Interviewer: The binder covers a largely hydrophobic helix face and the neighbouring strands of TusC, a sulfurtransferase complex subunit from Pseudoalteromonas.

The target sequence is: MTKVLVITEHAPYHLSSLKDALDMALIFAAVDAEVAWLFVGQSIHSLRKNQNPRILGMKDVFKSMKTLDIYDVDQLYVSQQCLEASGLTADCLVLEVKVLSSDEQSTLINSFEKVVTL

The starting 65-residue minibinder is: GIKLYKKAKKNLSPEQQEELDKMLVIVKKEVEYILNNNSPDEIFEGMKEFLQTDEAKEFMKLPFN

Predicted starting complex, target first:
């Protein structure tokens, strides 16, 4: 069983990079790969809870991210350092994710055979 | 993977099950090719290109209940 880590690090300008990452994670899972998804850098802002109702495109992406559960993709991680640098905590995010320290991120990355970064 | 595939098949007609089987063979072959012998950048570009194909688009349209 191939192990594939999806890493997102760039802010989504038009949500397209988040959708691409979602589609890749789902297809890898569908072909029986072990999939994990690590959010670092500016990509963590894609997961922020909406404090104002102007984010209609995020509602569509959020509905699509519910399909992660259907595909049994439950290894979702965020960088502790990136959360702290942005003044965020895990409860600020719309997804249930595990917060990883720098050392835990290194261990995660080294445990995966294939990595794709978006 | 196989678990999701088995769950999806339970709600499909025999013709739909056969079509799903054919799509999965094609999708798995292409994804395994992209994952093998490629750098992270090559995997990204290959998957982005593959997601634009009719095979990937049709596979992603399958209903899962």
């Amino acid at each position: 069983m191939t192990k594939v880590l999806v890493i997102t690090e760039h802010a989504p300008y038009h949500l397209s990079s988040l959708k691409d990452a979602l589609d890749m994670a789902l297809i890898f899972a569908a072909v029986d790969a072990e999939v994990a998804w690590l959010f670092v850098g500016q990509s963590i802002h894609s997961l922020r809870k909406n404090q104002n109702p102007r984010i209609l495109g995020m509602k569509d992406v959020f509905k699509s991210m519910k399909t992660l559960d259907i595909y049994d993709v439950d290894q979702l991680y965020v960088s502790q350092q990136c959360l702290e640098a942005s003044g965020l905590t895990a409860d600020c995010l719309v997804l249930e994710v595990k917060v990883l320290s720098s050392d835990e991120q290194s261990t995660l990355i080294n445990s995966f055979e294939k990595v794709v970064t978006l | 993977g196989i678990k999701l595939y088995k769950k999806a098949k339970k709600n499909l007609s025999p013709e739909q099950q056969e079509e799903l089987d054919k799509m999965l063979v094609i999708v798995k072959k292409e994804v395994e090719y992209i994952l093998n012998n490629n750098s992270p950048d090559e995997i990204f570009e290959g998957m982005k290109e593959f997601l634009q194909t009719d095979e990937a688009k049709e596979f992603m349209k399958l209903p899962f209940n």

How do they fit together?

Designer: Every structure and outcome here is a computed prediction, with no assay behind it. Binder helices 2 to 4 cover target Met24, Ile27, Phe28 and Val31 and reach the strand from Lys114 to Leu118. Helix 1 lies by target Ile70, Tyr71 and Asp72. The best design so far serves as the baseline.

Interviewer: In binder helix 1, Lys3 forms a salt bridge with target Asp72, and Leu4 rests on Ile70 and Tyr71. How do K3E and L4F compare with the baseline?

Designer: They are predicted to underperform it. Glu3 has no steady contact, and Phe4 keeps only Ile70. An acid beside Asp72 probably repels it, though either replacement could be responsible.

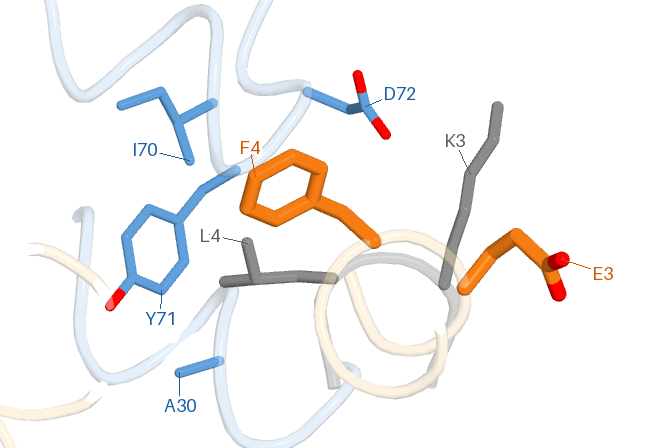
K3E and L4F near target Ile70, Tyr71 and Asp72, with old side chains gray, new ones orange and target residues blue. Each close-up shows one of several predicted models, with close polar atoms joined by dashes; a bond that most other predictions lack is treated as absent in the text.

Interviewer: Binder Pro40, in helix 3, touches target Val115, and Met60, in helix 4, lies against Asp23 and Ile27. Do P40K and M60G raise binding?

Designer: No, they lower predicted binding. Lys40 only grazes Val115, and Gly60 loses hold of the target. Glycine likely leaves a gap and may loosen its helix.

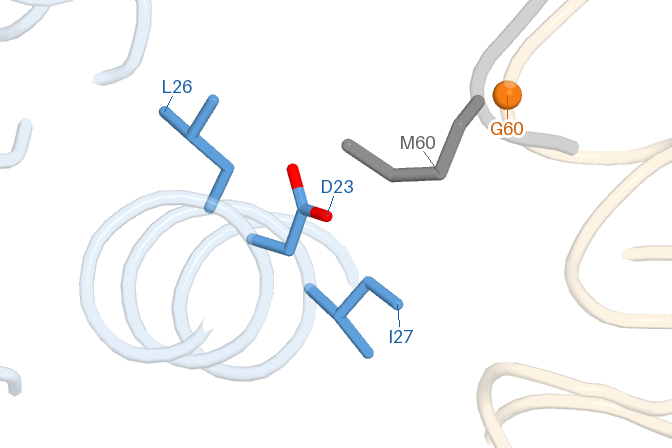
M60G beside target Asp23, Leu26 and Ile27.

Interviewer: Binder Val31, in helix 2, nestles against target Phe28 and Val31, while Lys3 pairs with Asp72. How is binding affected by K3R and V31A?

Designer: Negatively, in the prediction. Arg3 preserves the salt bridge, but Ala31 merely brushes target Ile27 and Val31. I suspect alanine is too small for this hydrophobic patch.

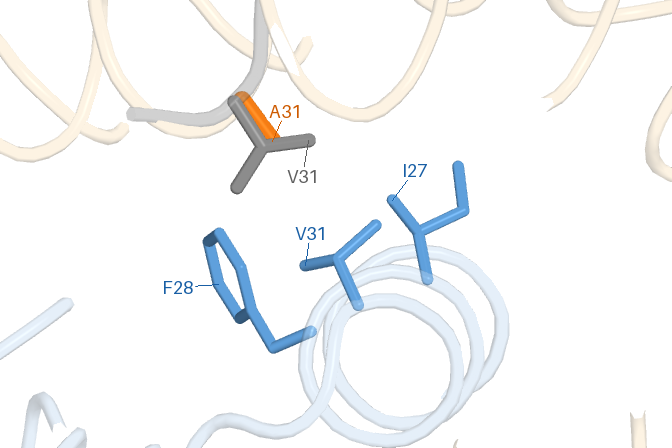
V31A facing target Ile27, Phe28 and Val31.

Interviewer: In helix 4, Met60 covers target Asp23 and Ile27, and Phe64 meets Tyr71. Evaluate M60R with F64I.

Designer: That design probably matches the baseline, which stays. Arg60 keeps both contacts and forms a salt bridge with Asp23, but nearby target Lys19 may offset that with its like charge. Ile64 still meets Tyr71 and adds a backbone hydrogen bond to it.

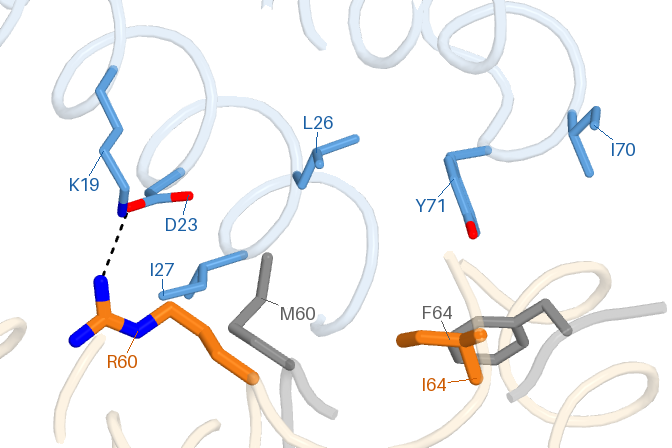
M60R and F64I with target Lys19, Asp23, Ile27 and Tyr71.

Interviewer: The backbone of binder Gly1 hydrogen-bonds to that of target Ala29. Leu4 sits on Ile70 and Tyr71, and Lys28, in helix 2, on target Val31. Say whether G1E, L4Y and K28L raise binding.

Designer: They don't; predicted binding falls sharply. The binder cannot be placed reliably, so no new contacts can be read. Larger residues at 1 and 4 may crowd this end, but the cause is unresolved.

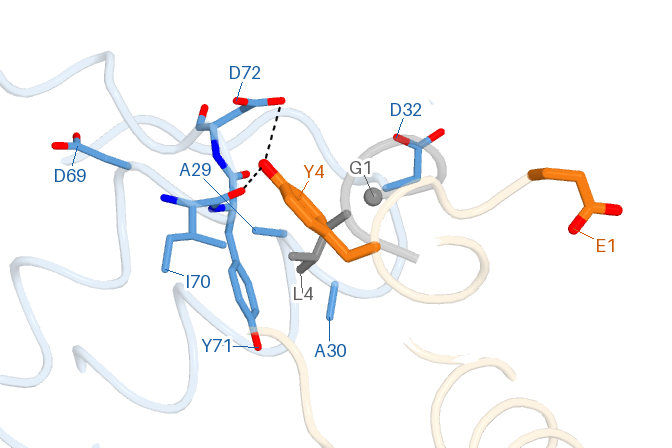
G1E and L4Y near target Ala29, Ile70, Tyr71 and Asp72.

Interviewer: Binder Lys7, in helix 1, has no lasting contact, and Leu24, in helix 2, skims target Ala30 and Val31. What do K7R and L24Y do to binding?

Designer: They improve it in the model, and both enter the baseline. Arg7 pairs with target Asp72 and hydrogen-bonds to the Ile70 backbone, while Lys3 gives up its salt bridge. Tyr24 lies on target Val31 and hydrogen-bonds to Asp32. Both seem to benefit from longer reach and polar tips.

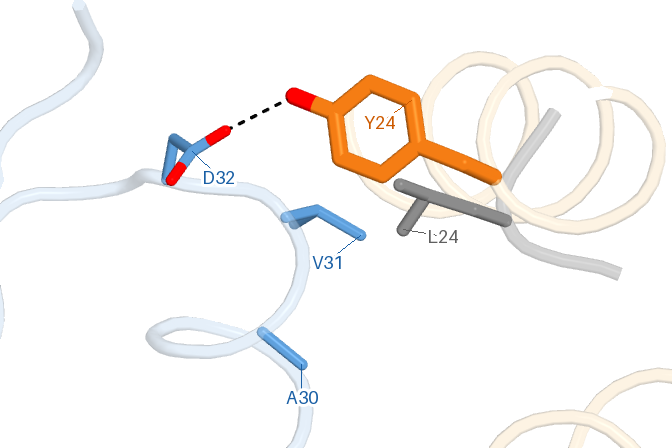
L24Y beside target Ala30, Val31 and Asp32.

Interviewer: Binder Lys10 in helix 1 and Lys22 in helix 2 make no steady target contact. Evaluate K10P with K22E.

Designer: The prediction is about level, so neither is kept. Both new residues remain off the interface, which may explain why even a proline and a charge reversal are tolerated.

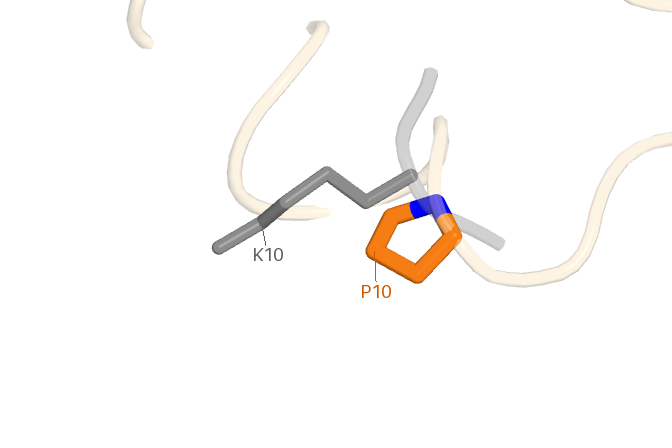
K10P, with no target residue close enough to draw.

Interviewer: Leu35, in helix 2, packs against target Val4, Phe28 and Lys114, with a backbone hydrogen bond to Lys114. Leu51, in helix 3, covers Asp23, Met24 and Ile27. Met60 now meets Leu26, Ile27 and Tyr71. Do L35Q, L51N and M60A raise binding?

Designer: No, the predicted loss is large, and no dependable arrangement emerges. Three hydrophobic side chains become polar or small together, probably removing too much packing.

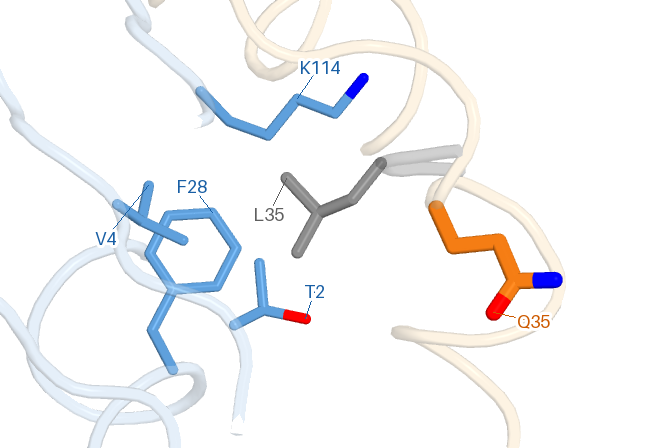
L35Q among target Thr2, Val4, Phe28 and Lys114.

Interviewer: Binder Gln16, in helix 2, is off the interface, and Phe44, in helix 3, rests on target Met24 and Leu118. How is binding affected by Q16E and F44Y?

Designer: It isn't, really, in the model, so the baseline stands. Glu16 stays clear of the target. Tyr44 keeps the ring's contacts and hydrogen-bonds to target Asp20, but binder Lys48 loses its salt bridge there, perhaps an even trade.

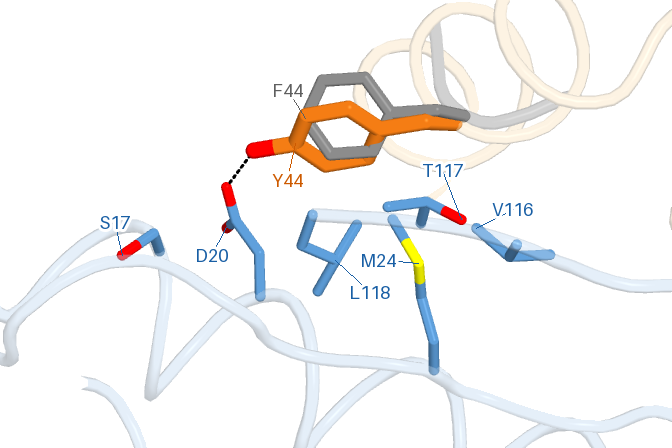
F44Y with target Asp20, Met24 and Leu118.

Interviewer: Tyr5, in helix 1, grazes target Ala30 and Asp32, and Pro63, in helix 4, has no steady contact. How do Y5V and P63M compare?

Designer: They probably outperform the baseline, and both are carried forward. Val5 makes no steady contact, while Met63 reaches target Ala30. Binder Gly1 gains backbone hydrogen bonds to Ala29 and Ala30, although Arg7 loses its salt bridge. Methionine may add cover while the smaller valine lets the N-terminus settle closer.

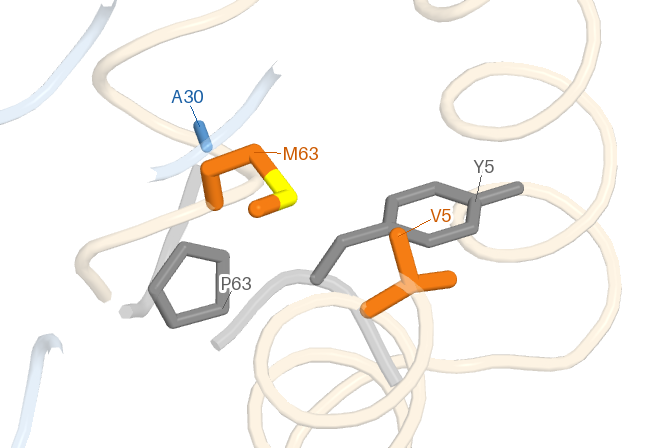
P63M and Y5V with target Ala30.

Interviewer: Leu35 now packs against target Thr2, Val4 and Phe28, its neighbour Asn36 brushes Lys114, and Phe59, in helix 4, covers Ile27 and Ala30. Say whether L35Q, N36S and F59R raise binding.

Designer: They don't; the prediction is far worse, with no trustworthy placement. Glutamine and arginine likely suit these nonpolar spots poorly. L35Q recurs here, but again in company, so it can't be blamed alone.

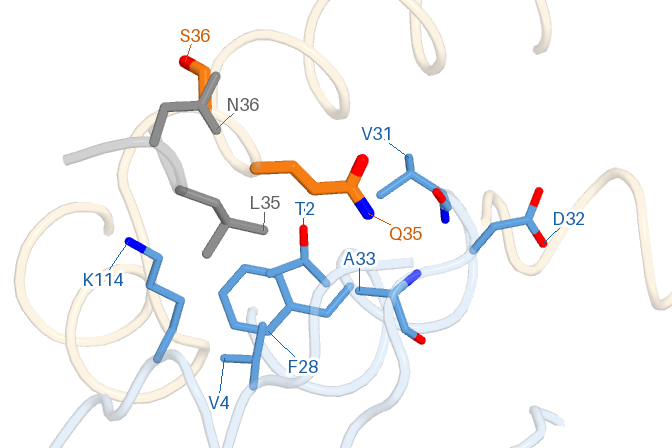
L35Q and N36S near target Thr2, Val4, Phe28 and Lys114.

Interviewer: Leu4 touches target Ala29, Tyr71 and Asp72, and Leu51 touches Asp23, Met24 and Ile27. How is binding affected by L4M and L51S?

Designer: Hardly at all in the prediction, and neither is adopted. Met4 loses its contacts, and Ser51 only skims Asp23 and Ile27. Small gains elsewhere, such as binder Phe44 reaching target Asp20, may compensate. Neither leucine appears indispensable.

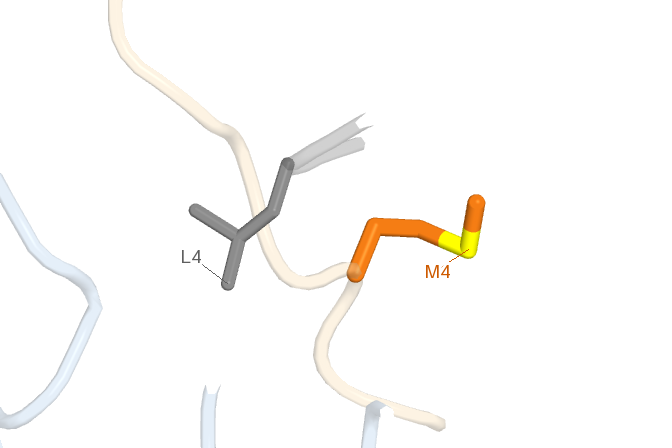
L4M, with no target residue within drawing range.

Interviewer: Binder Lys10 is away from the target, and Asn38, in the loop after helix 2, lightly touches target Lys114. Evaluate K10E with N38S.

Designer: It probably matches the baseline, which is unchanged. Neither new residue holds the target, and binder Asn37 loses a backbone hydrogen bond to Lys114. These loop contacts seem to matter little.

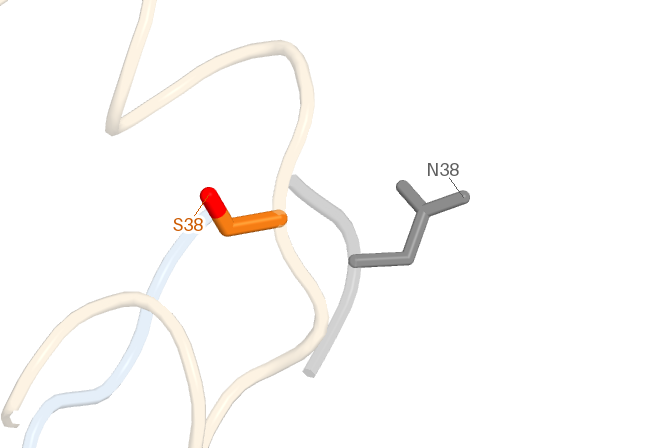
N38S, shown without any nearby target residue.

Interviewer: Lys3 now only grazes target Asp72. In helix 3, Phe44 rests on Met24, Val116 and Leu118, and Phe50 brushes Ile27. Do K3R, F44Y and F50H raise binding?

Designer: They do in the model, and all three join the baseline. Arg3 forms a salt bridge with Asp72 and hydrogen-bonds to the Ile70 backbone. Tyr44 and His50 keep their predecessors' contacts. Arginine's ability to engage both partners is a plausible reason, but no design isolates it.

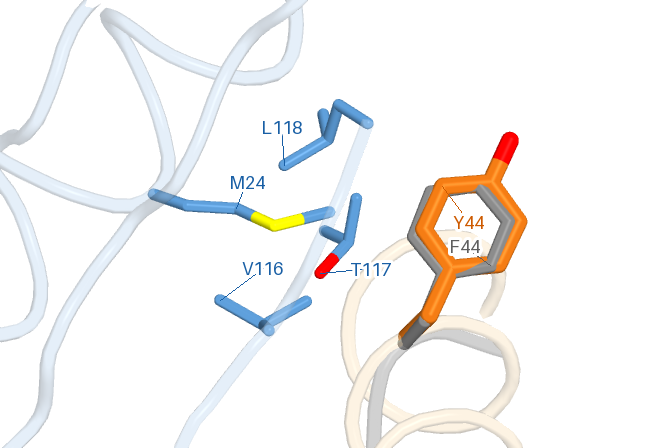
F44Y against target Met24, Val116 and Leu118.

Interviewer: Binder Lys28 lies along target Val31, hydrogen-bonds to its backbone and pairs with Asp32. Binder Val31 fits against target Ile27, Phe28 and Val31. What do K28I and V31Y do to binding?

Designer: They harm it badly in the prediction, leaving the binder's position uncertain. Isoleucine cannot make lysine's polar bonds, and tyrosine is probably too bulky for valine's place.

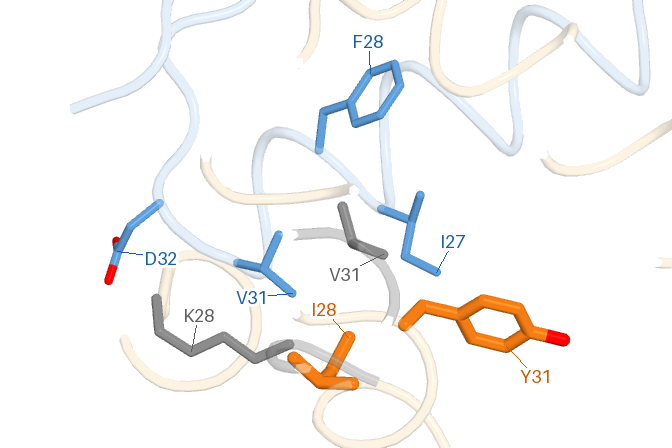
K28I and V31Y near target Ile27, Phe28, Val31 and Asp32.

Interviewer: Tyr44 covers target Met24, Val116 and Leu118, and Leu51 sits on Asp23 and Met24. Evaluate Y44F with L51I.

Designer: It is predicted to fall far below the baseline. The binder shifts: Phe44 loses steady contact, Ile51 moves onto target Asp20, and binder Gly1 and Arg3 lose hydrogen bonds. Phenylalanine served at 44 earlier, so I suspect isoleucine, whose branching near the backbone may disturb helix 3. That is uncertain, since the surroundings have changed too.

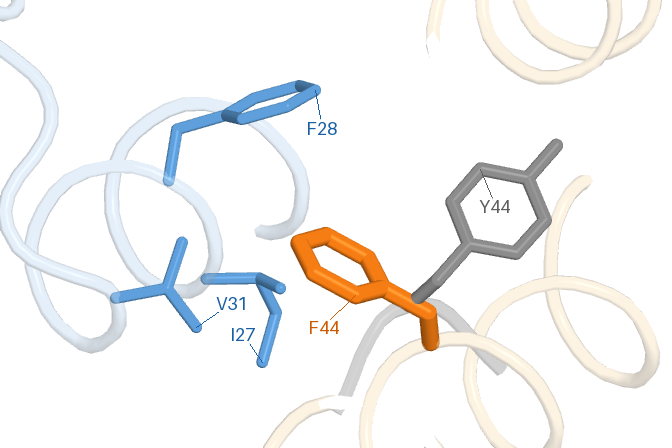
Y44F with target Ile27, Phe28 and Val31.

Interviewer: Which design is best overall?

Designer: The one carrying K3R, Y5V, K7R, L24Y, F44Y, F50H and P63M. It is predicted to bind far better than the start, with a confidently modelled interface.

Its sequence is: GIRLVKRAKKNLSPEQQEELDKMYVIVKKEVEYILNNNSPDEIYEGMKEHLQTDEAKEFMKLMFN

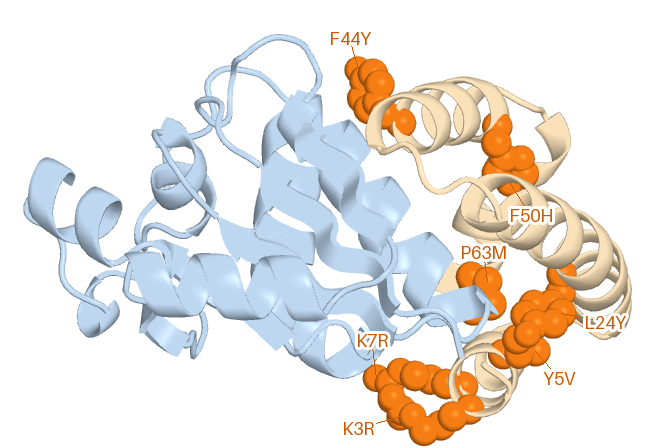
The final complex, with the target pale blue, the binder pale orange and the changed side chains as orange spheres.

Interviewer: What does this target want from a binder?

Designer: The predictions favor broad hydrophobic cover with polar bonds at its edges. Over the target helix, that means a compact valine at binder position 31, Met47 and Phe59, and long side chains at 60 and 63. Leu35 and Ile43 reach the target strands, alongside an aromatic ring at 44, either phenylalanine or tyrosine.

At the rim, they favor positive binder residues facing target acids: Arg3 with Asp72, Lys28 with Asp32 and Lys48 with Asp20. Binder Arg7 and Tyr24 add cover, and Gly1 lies close enough for backbone hydrogen bonds.

They argue against an acid at 3, aromatic rings at 4, shrinking or enlarging 31, glutamine at 35, arginine at 59, tiny residues at 60, nonpolar residues at 28 and isoleucine at 51. Each warning comes from combined replacements, so it applies more firmly to the combination than to any single position.